Q: How does a helical binder grip a site that mixes exposed aromatic rings with polar loops and charged side chains? The target is a DUF7710 domain-containing protein from an unclassified Variovorax.

Target sequence: MDEAKEVWVFNGSRAKFPSAIFVAKENALEWIEKYRLTGILTKYPVGVSVYEWSIQSGNFQVRLERDSTPDFIGNFSSAAQEHMHFENGTTASAPT

Starting minibinder, 85 residues: SFEELLEAIKALFRRYGFEEDQIEFLKMFLISNEIELLSFTDSEEDKRKGKEFLRFGFFQAGVDVSDSEIESILDEILKLKKENQ

Structure prediction before any mutation:
């Protein structure tokens, strides 16, 4: 993995799709604070899927045929991605 | 087995009134995160981690739950893990 290849993706509390993507975490934080946003900011690897990233990092182990189906891979999500919850522009009381 | 644990957790989600499409998403989330789910103990540190784990999954599933409900669900999941060993 190339260390320069990650992004920060923001999802509002009611949105099914991200509303912003930033390369620099600091720029995401400034934007969230500026507009007093509520939602989740999540770090994503670039150039590798969350599925593959999770396998490579030891957070998921393929054991069943289901684990390699298009449906599973395409809908895969990981709780191990670094993320931050925001309320009105500041971190919520329950960040890890 | 892990499959038995999953079915028990789905039943738990149904008791909390989650919709079926939310429950199917959460099943996928739990399968995708099996290692972390199985790692949680009753320790104070793991309860904080487990609460955030569920909060993140519920946010993605579009489930609207309070912090106290998340804590209650986590406690029940930990109990189910012990029963399923």
């Amino acid at each position: 993995m190339d260390e320069a290849k990650e992004v920060w993706v923001f999802n509002g509390s009611r949105a099914k799709f991200p509303s912003a993507i930033f390369v620099a975490k600091e720029n995401a934080l400034e934007w969230i604070e500026k507009y007093r946003l509520t939602g989740i900011l999540t770090k994503y690897p670039v150039g590798v899927s969350v599925y593959e990233w999770s396998i490579q990092s030891g957070n998921f182990q393929v054991r069943l045929e289901r684990d390699s189906t298009p449906d599973f891979i395409g809908n895969f999500s990981s709780a191990a991605q670094e993320h931050m919850h925001f309320e009105n522009g500041t971190t919520a009381s329950a960040p890890t | 087995s892990f499959e038995e644990l999953l079915e028990a957790i789905k039943a738990l989600f149904r008791r909390y009134g989650f919709e079926e499409d939310q429950i199917e998403f959460l099943k996928m989330f739990l399968i995708s995160n099996e290692i972390e789910l199985l790692s949680f103990t009753d320790s104070e540190e793991d309860k904080r981690k487990g609460k955030e784990f569920l909060r993140f999954g519920f946010f993605q599933a579009g489930v609207d739950v309070s912090d106290s409900e998340i804590e209650s669900i986590l406690d029940e999941i930990l109990k189910l893990k012990k029963e399923n060993q």

A: It has to cover the greasy patches while satisfying the polar groups it buries. All structures and binding outcomes here are computed predictions, not measurements. Each step alters the binder's best version so far, called the template.

Q: How would Asn33→Tyr/Phe59→Leu change the interaction?

A: It is predicted to weaken it. Asn33, in the binder's second helix, hydrogen-bonds to the backbone of target Ser77 and Ala79. Phe59, in the third, lies against target Ser13, Gly39 and Ile40. The variant has no reliable placement, and either change could be responsible.

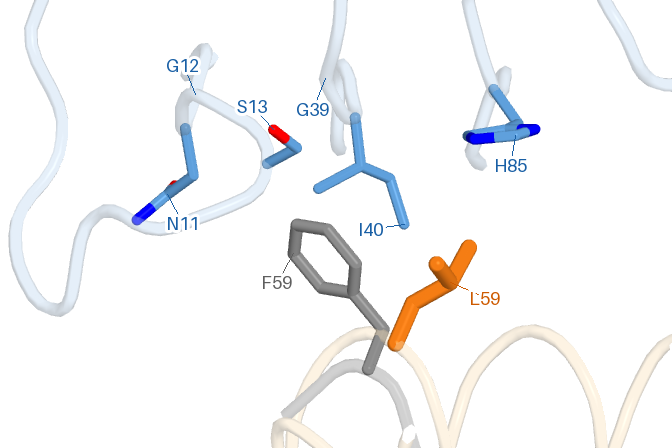
Phe59→Leu near target Ser13, Gly39 and Ile40, with the old side chain gray, the new one orange and target residues blue. Dashes in these pictures mark polar contacts in a single prediction; the text goes by what most predictions agree on, which may be fewer bonds.

Q: Any binding penalty from Asn33→Leu/Phe56→Tyr?

A: Yes, a predicted penalty, with no trustworthy pose. Leucine cannot make Asn33's hydrogen bonds, and tyrosine adds a hydroxyl where the third helix meets target Ile40, Ala79 and His83. Their effects cannot be separated.

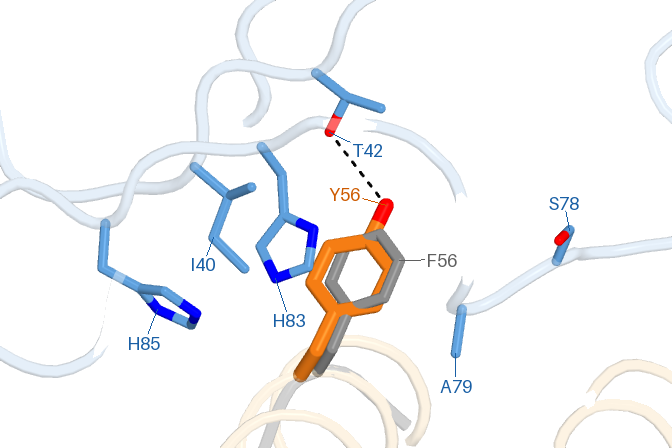
Phe56→Tyr near target Ile40, Ala79 and His83.

Q: Which binds more strongly, Phe56→Glu/Gln60→Glu or the template?

A: The template, by a wide predicted margin. One carboxylate replaces a ring in largely nonpolar surroundings, and another replaces an amide that grazes target Ser77. Burying charge is plausibly costly, but the pose is too uncertain to tell.

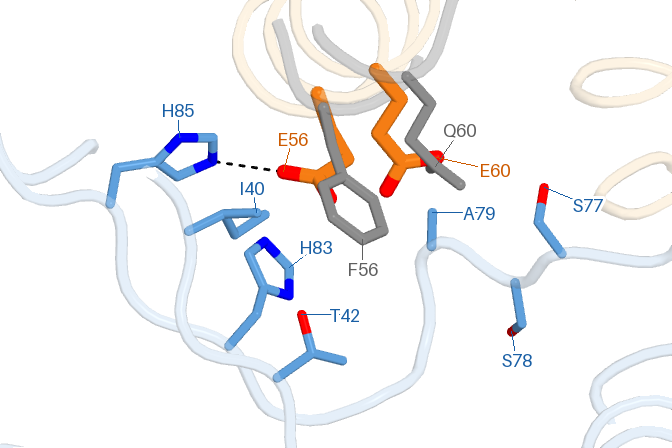
Phe56→Glu/Gln60→Glu near target Ile40, Ser77, Ala79 and His83.

Q: Assume Glu34→Lys is introduced. Is binding predicted to drop?

A: No, it should stay about level. Glu34, on the second helix, forms a salt bridge with target Arg63, while lysine finds no lasting partner. The bridge seems to add little, perhaps because water competes for both charges.

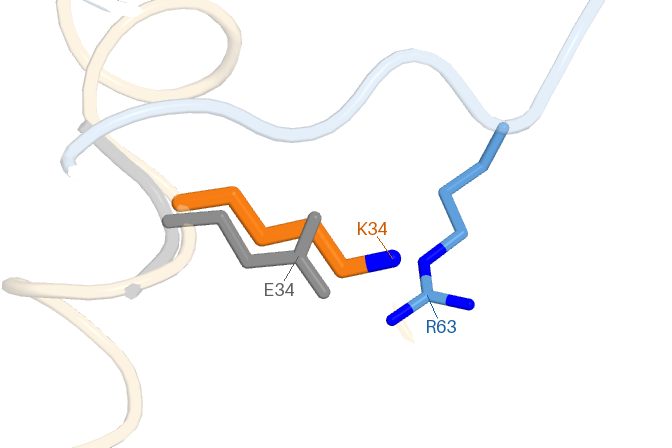
Glu34→Lys beside target Arg63.

Q: What would Asn33→Val/Arg55→Phe do to the interaction?

A: It is expected to weaken it. Valine cannot hydrogen-bond to the target's loop, and a ring replaces the third-helix arginine resting against target His85. No dependable pose emerges. Every losing pair that removes Asn33 also carries another change, so its importance remains an inference.

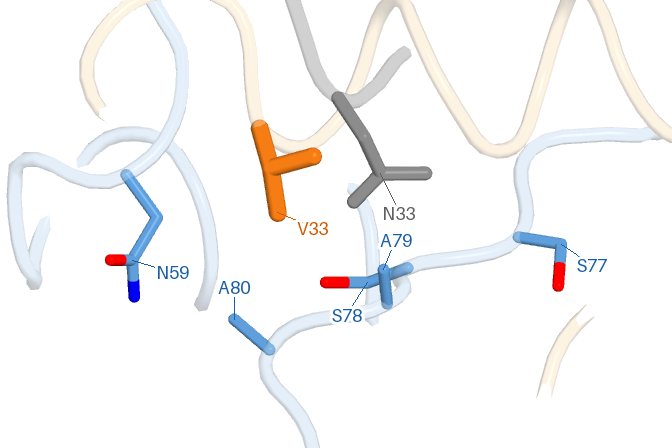
Asn33→Val near target Ser77, Ser78 and Ala79.

Q: Is there a penalty for Arg55→Asn?

A: None is predicted, and no bonus either. Asparagine keeps the contact with target His85, adds a hydrogen bond to it and touches target Pro95, while binder Glu52 settles against target His83. Extra contacts need not mean a better design. The starting sequence remains the template.

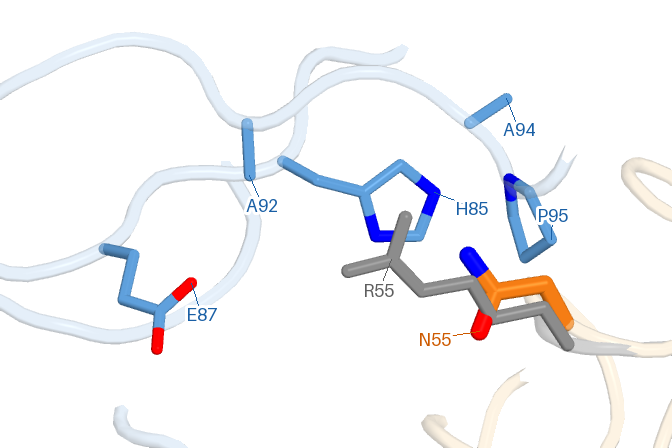
Arg55→Asn near target His85 and Pro95.

Q: How does Phe25→Trp rank against the template?

A: The variant appears stronger in the prediction. Phe25, on the second helix, only brushes target Ser77. The larger indole rests against it, and binder Gln60 gains a hydrogen bond to the same serine. Tryptophan probably fills spare room there, and it joins the template.

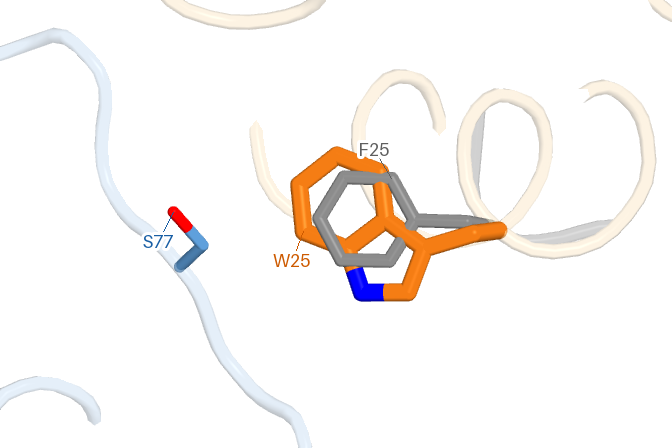
Phe25→Trp beside target Ser77.

Q: With Phe59→Leu alone, does binding drop?

A: Yes, it is predicted to drop. In this template the ring spans target Asn11, Gly12, Ser13, Gly39 and Ile40. Leucine reaches only Ile40, and a new contact between binder Phe56 and target Thr42 does not compensate. This glycine-rich surface seems to suit a broad, flat side chain.

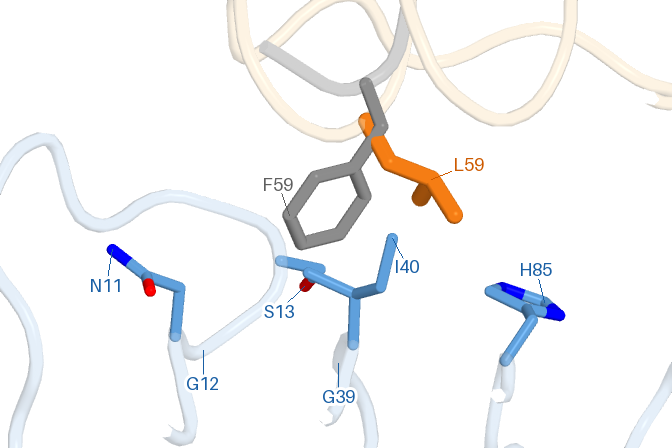
Phe59→Leu near target Asn11, Gly12, Ser13, Gly39 and Ile40.

Q: How would Met28→Tyr affect the interaction?

A: It would weaken it, by prediction. Met28, on the second helix, leans on target Phe72. Tyrosine instead touches target Asn75 and hydrogen-bonds to target Asp71, while binder Trp25 and Gln60 both lose hold of target Ser77. The new bond apparently cannot repay those losses.

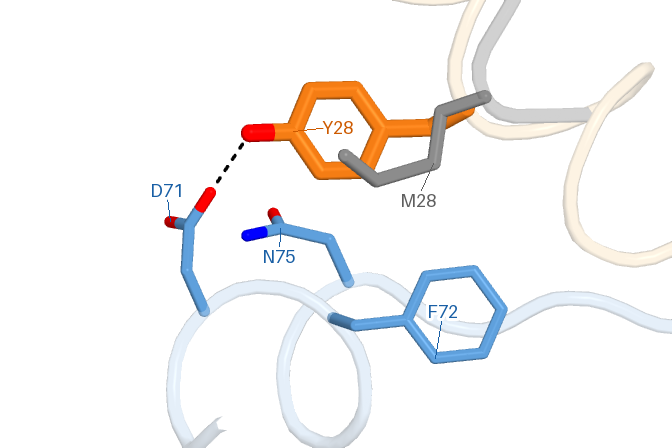
Met28→Tyr near target Asp71, Phe72 and Asn75.

Q: Any penalty from Met28→Ile?

A: None; it brings a large predicted bonus. Isoleucine keeps target Phe72 and adds target Asn75, and binder Trp25 now hydrogen-bonds to Asn75's backbone. A compact, branched side chain may seat this helix better than flexible methionine or bulky tyrosine. Ile28 joins Trp25 in the template.

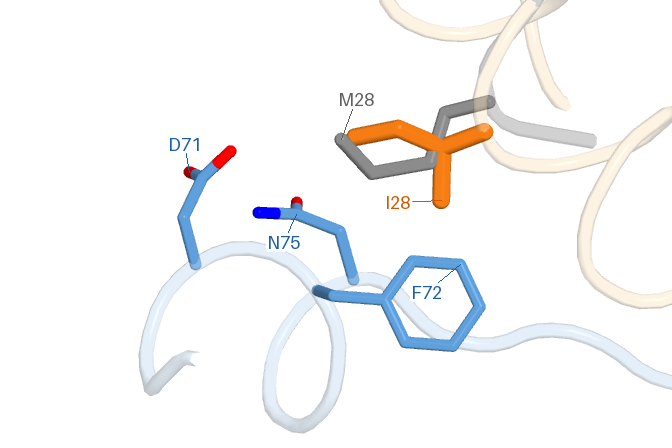
Met28→Ile near target Phe72 and Asn75.

Q: Which is stronger, Ser32→Phe or the template?

A: The template is predicted to bind far more strongly. Ser32, one helical turn past Ile28, sits against target Phe76. Phenylalanine also reaches target Phe72, Asn75 and Ser77, and binder Ile35 gains target Phe60. However, binder Trp25 loses its grip on Asn75, and binder Glu3 loses a salt bridge to target Arg66. The ring probably wedges the helix out of position.

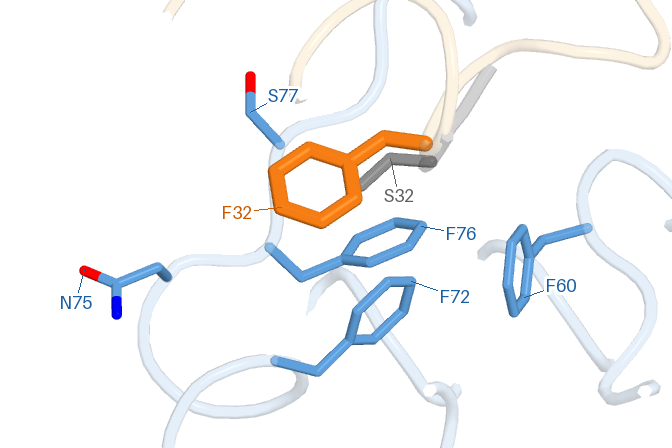
Ser32→Phe near target Phe72, Asn75, Phe76 and Ser77.

Q: Suppose Glu34→Gln is made. Does predicted binding fall?

A: No, it stays roughly level. The salt bridge to target Arg63 becomes a glancing contact, binder Ile35 gains target Phe60, and binder Lys27 comes near the like-charged target Arg66. As with lysine, the bridge looks dispensable. The template is unchanged.

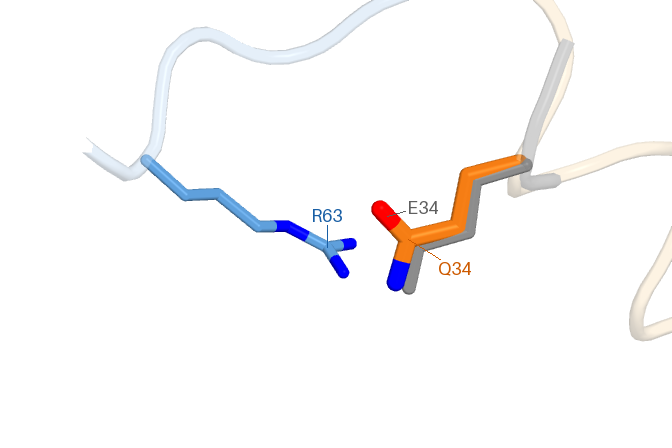
Glu34→Gln beside target Arg63.

Q: How would Phe29→Val change the interaction?

A: It is predicted to weaken it greatly. Phe29, on the second helix, covers target Ala79, and with valine the binder has no convincing pose. One modest contact hardly explains so large a loss; the ring may also brace the binder's own helices.

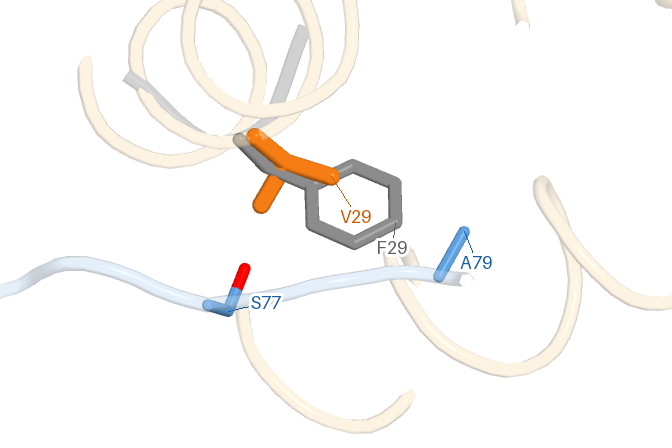
Phe29→Val near target Ser77 and Ala79.

Q: Does Trp25→Asn/Ser32→Ile carry a penalty?

A: Yes, a large predicted one, and the placement becomes unreliable. Asparagine gives up the indole that engages target Asn75 and Ser77, while isoleucine adds bulk against target Phe76. Earlier steps make both suspect, but neither is isolated here.

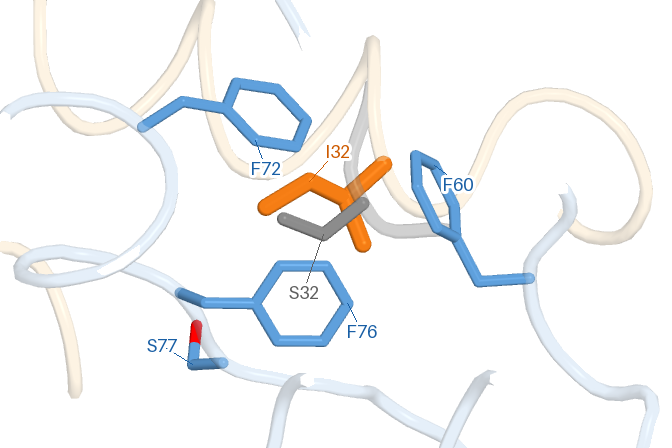
Ser32→Ile near target Phe72, Phe76 and Ser77.

Q: Rank Phe56→Met against the template.

A: The template is far stronger in the prediction. The ring touches target Ile40, Thr42, Ala79 and His83, whereas methionine keeps only Ile40 and His83. Being hydrophobic is apparently not enough; the ring's breadth and rigidity seem to matter.

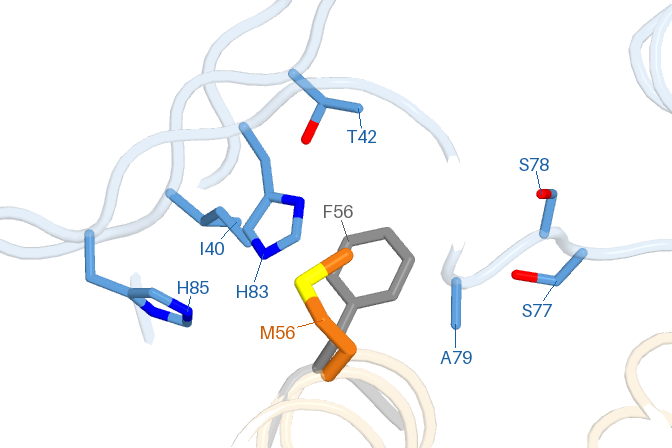
Phe56→Met near target Ile40, Thr42, Ala79 and His83.

Q: Assume Ser32→Ala/Glu34→Arg is introduced. Is binding predicted to drop?

A: No, it is predicted to rise, and both changes are kept. Alanine stays against target Phe76 without a hydroxyl to bury, and it favors helix. Arg34 trades the salt bridge for a like-charged contact with target Arg63, and binder Lys27 again nears target Arg66. Arginines can stack despite their charge, but the contacts do not reveal which change helps.

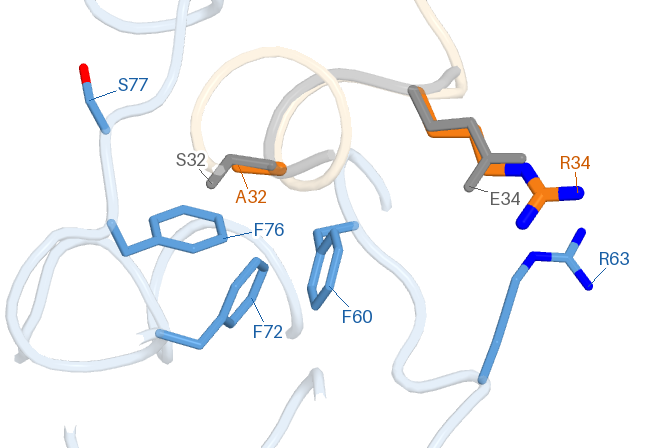
Ser32→Ala/Glu34→Arg near target Arg63 and Phe76.

Q: Which design comes out best overall?

A: The one carrying Phe25→Trp/Met28→Ile/Ser32→Ala/Glu34→Arg. It is predicted to bind far better than the start, with a confidently modelled interface.

Final sequence: SFEELLEAIKALFRRYGFEEDQIEWLKIFLIANRIELLSFTDSEEDKRKGKEFLRFGFFQAGVDVSDSEIESILDEILKLKKENQ

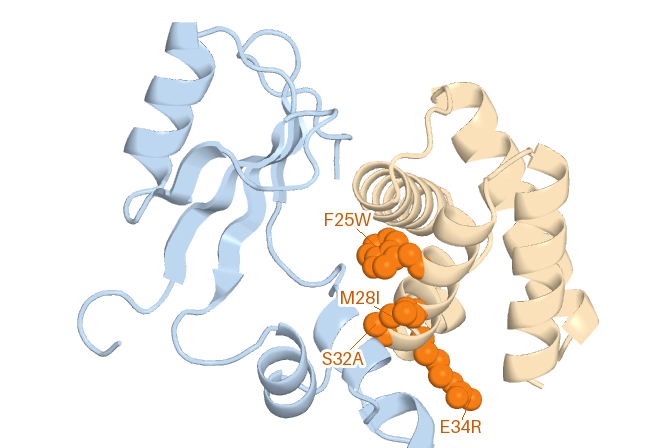
The final complex, with the target pale blue, the binder pale orange and side chains that differ from the start as orange spheres.

Q: What does this target want from a binder?

A: On the binder's second helix, the predictions favor tryptophan at 25 for target Asn75 and Ser77, compact isoleucine at 28 against target Phe72, phenylalanine at 29 over target Ala79, and a small residue at 32 against target Phe76. Asn33 is probably worth keeping for its backbone hydrogen bonds. On the third helix, they favor phenylalanines at 56 and 59, flanking target Ile40. Binder Glu52 hydrogen-bonds to target His83 and His85, though its value is untested. Positions 34 and 55 tolerate the polar alternatives tried. The predictions argue against bulky rings at 28 or 32, against aliphatic replacements at 29, 56 or 59, and against gaining a contact at the cost of those its neighbors already make.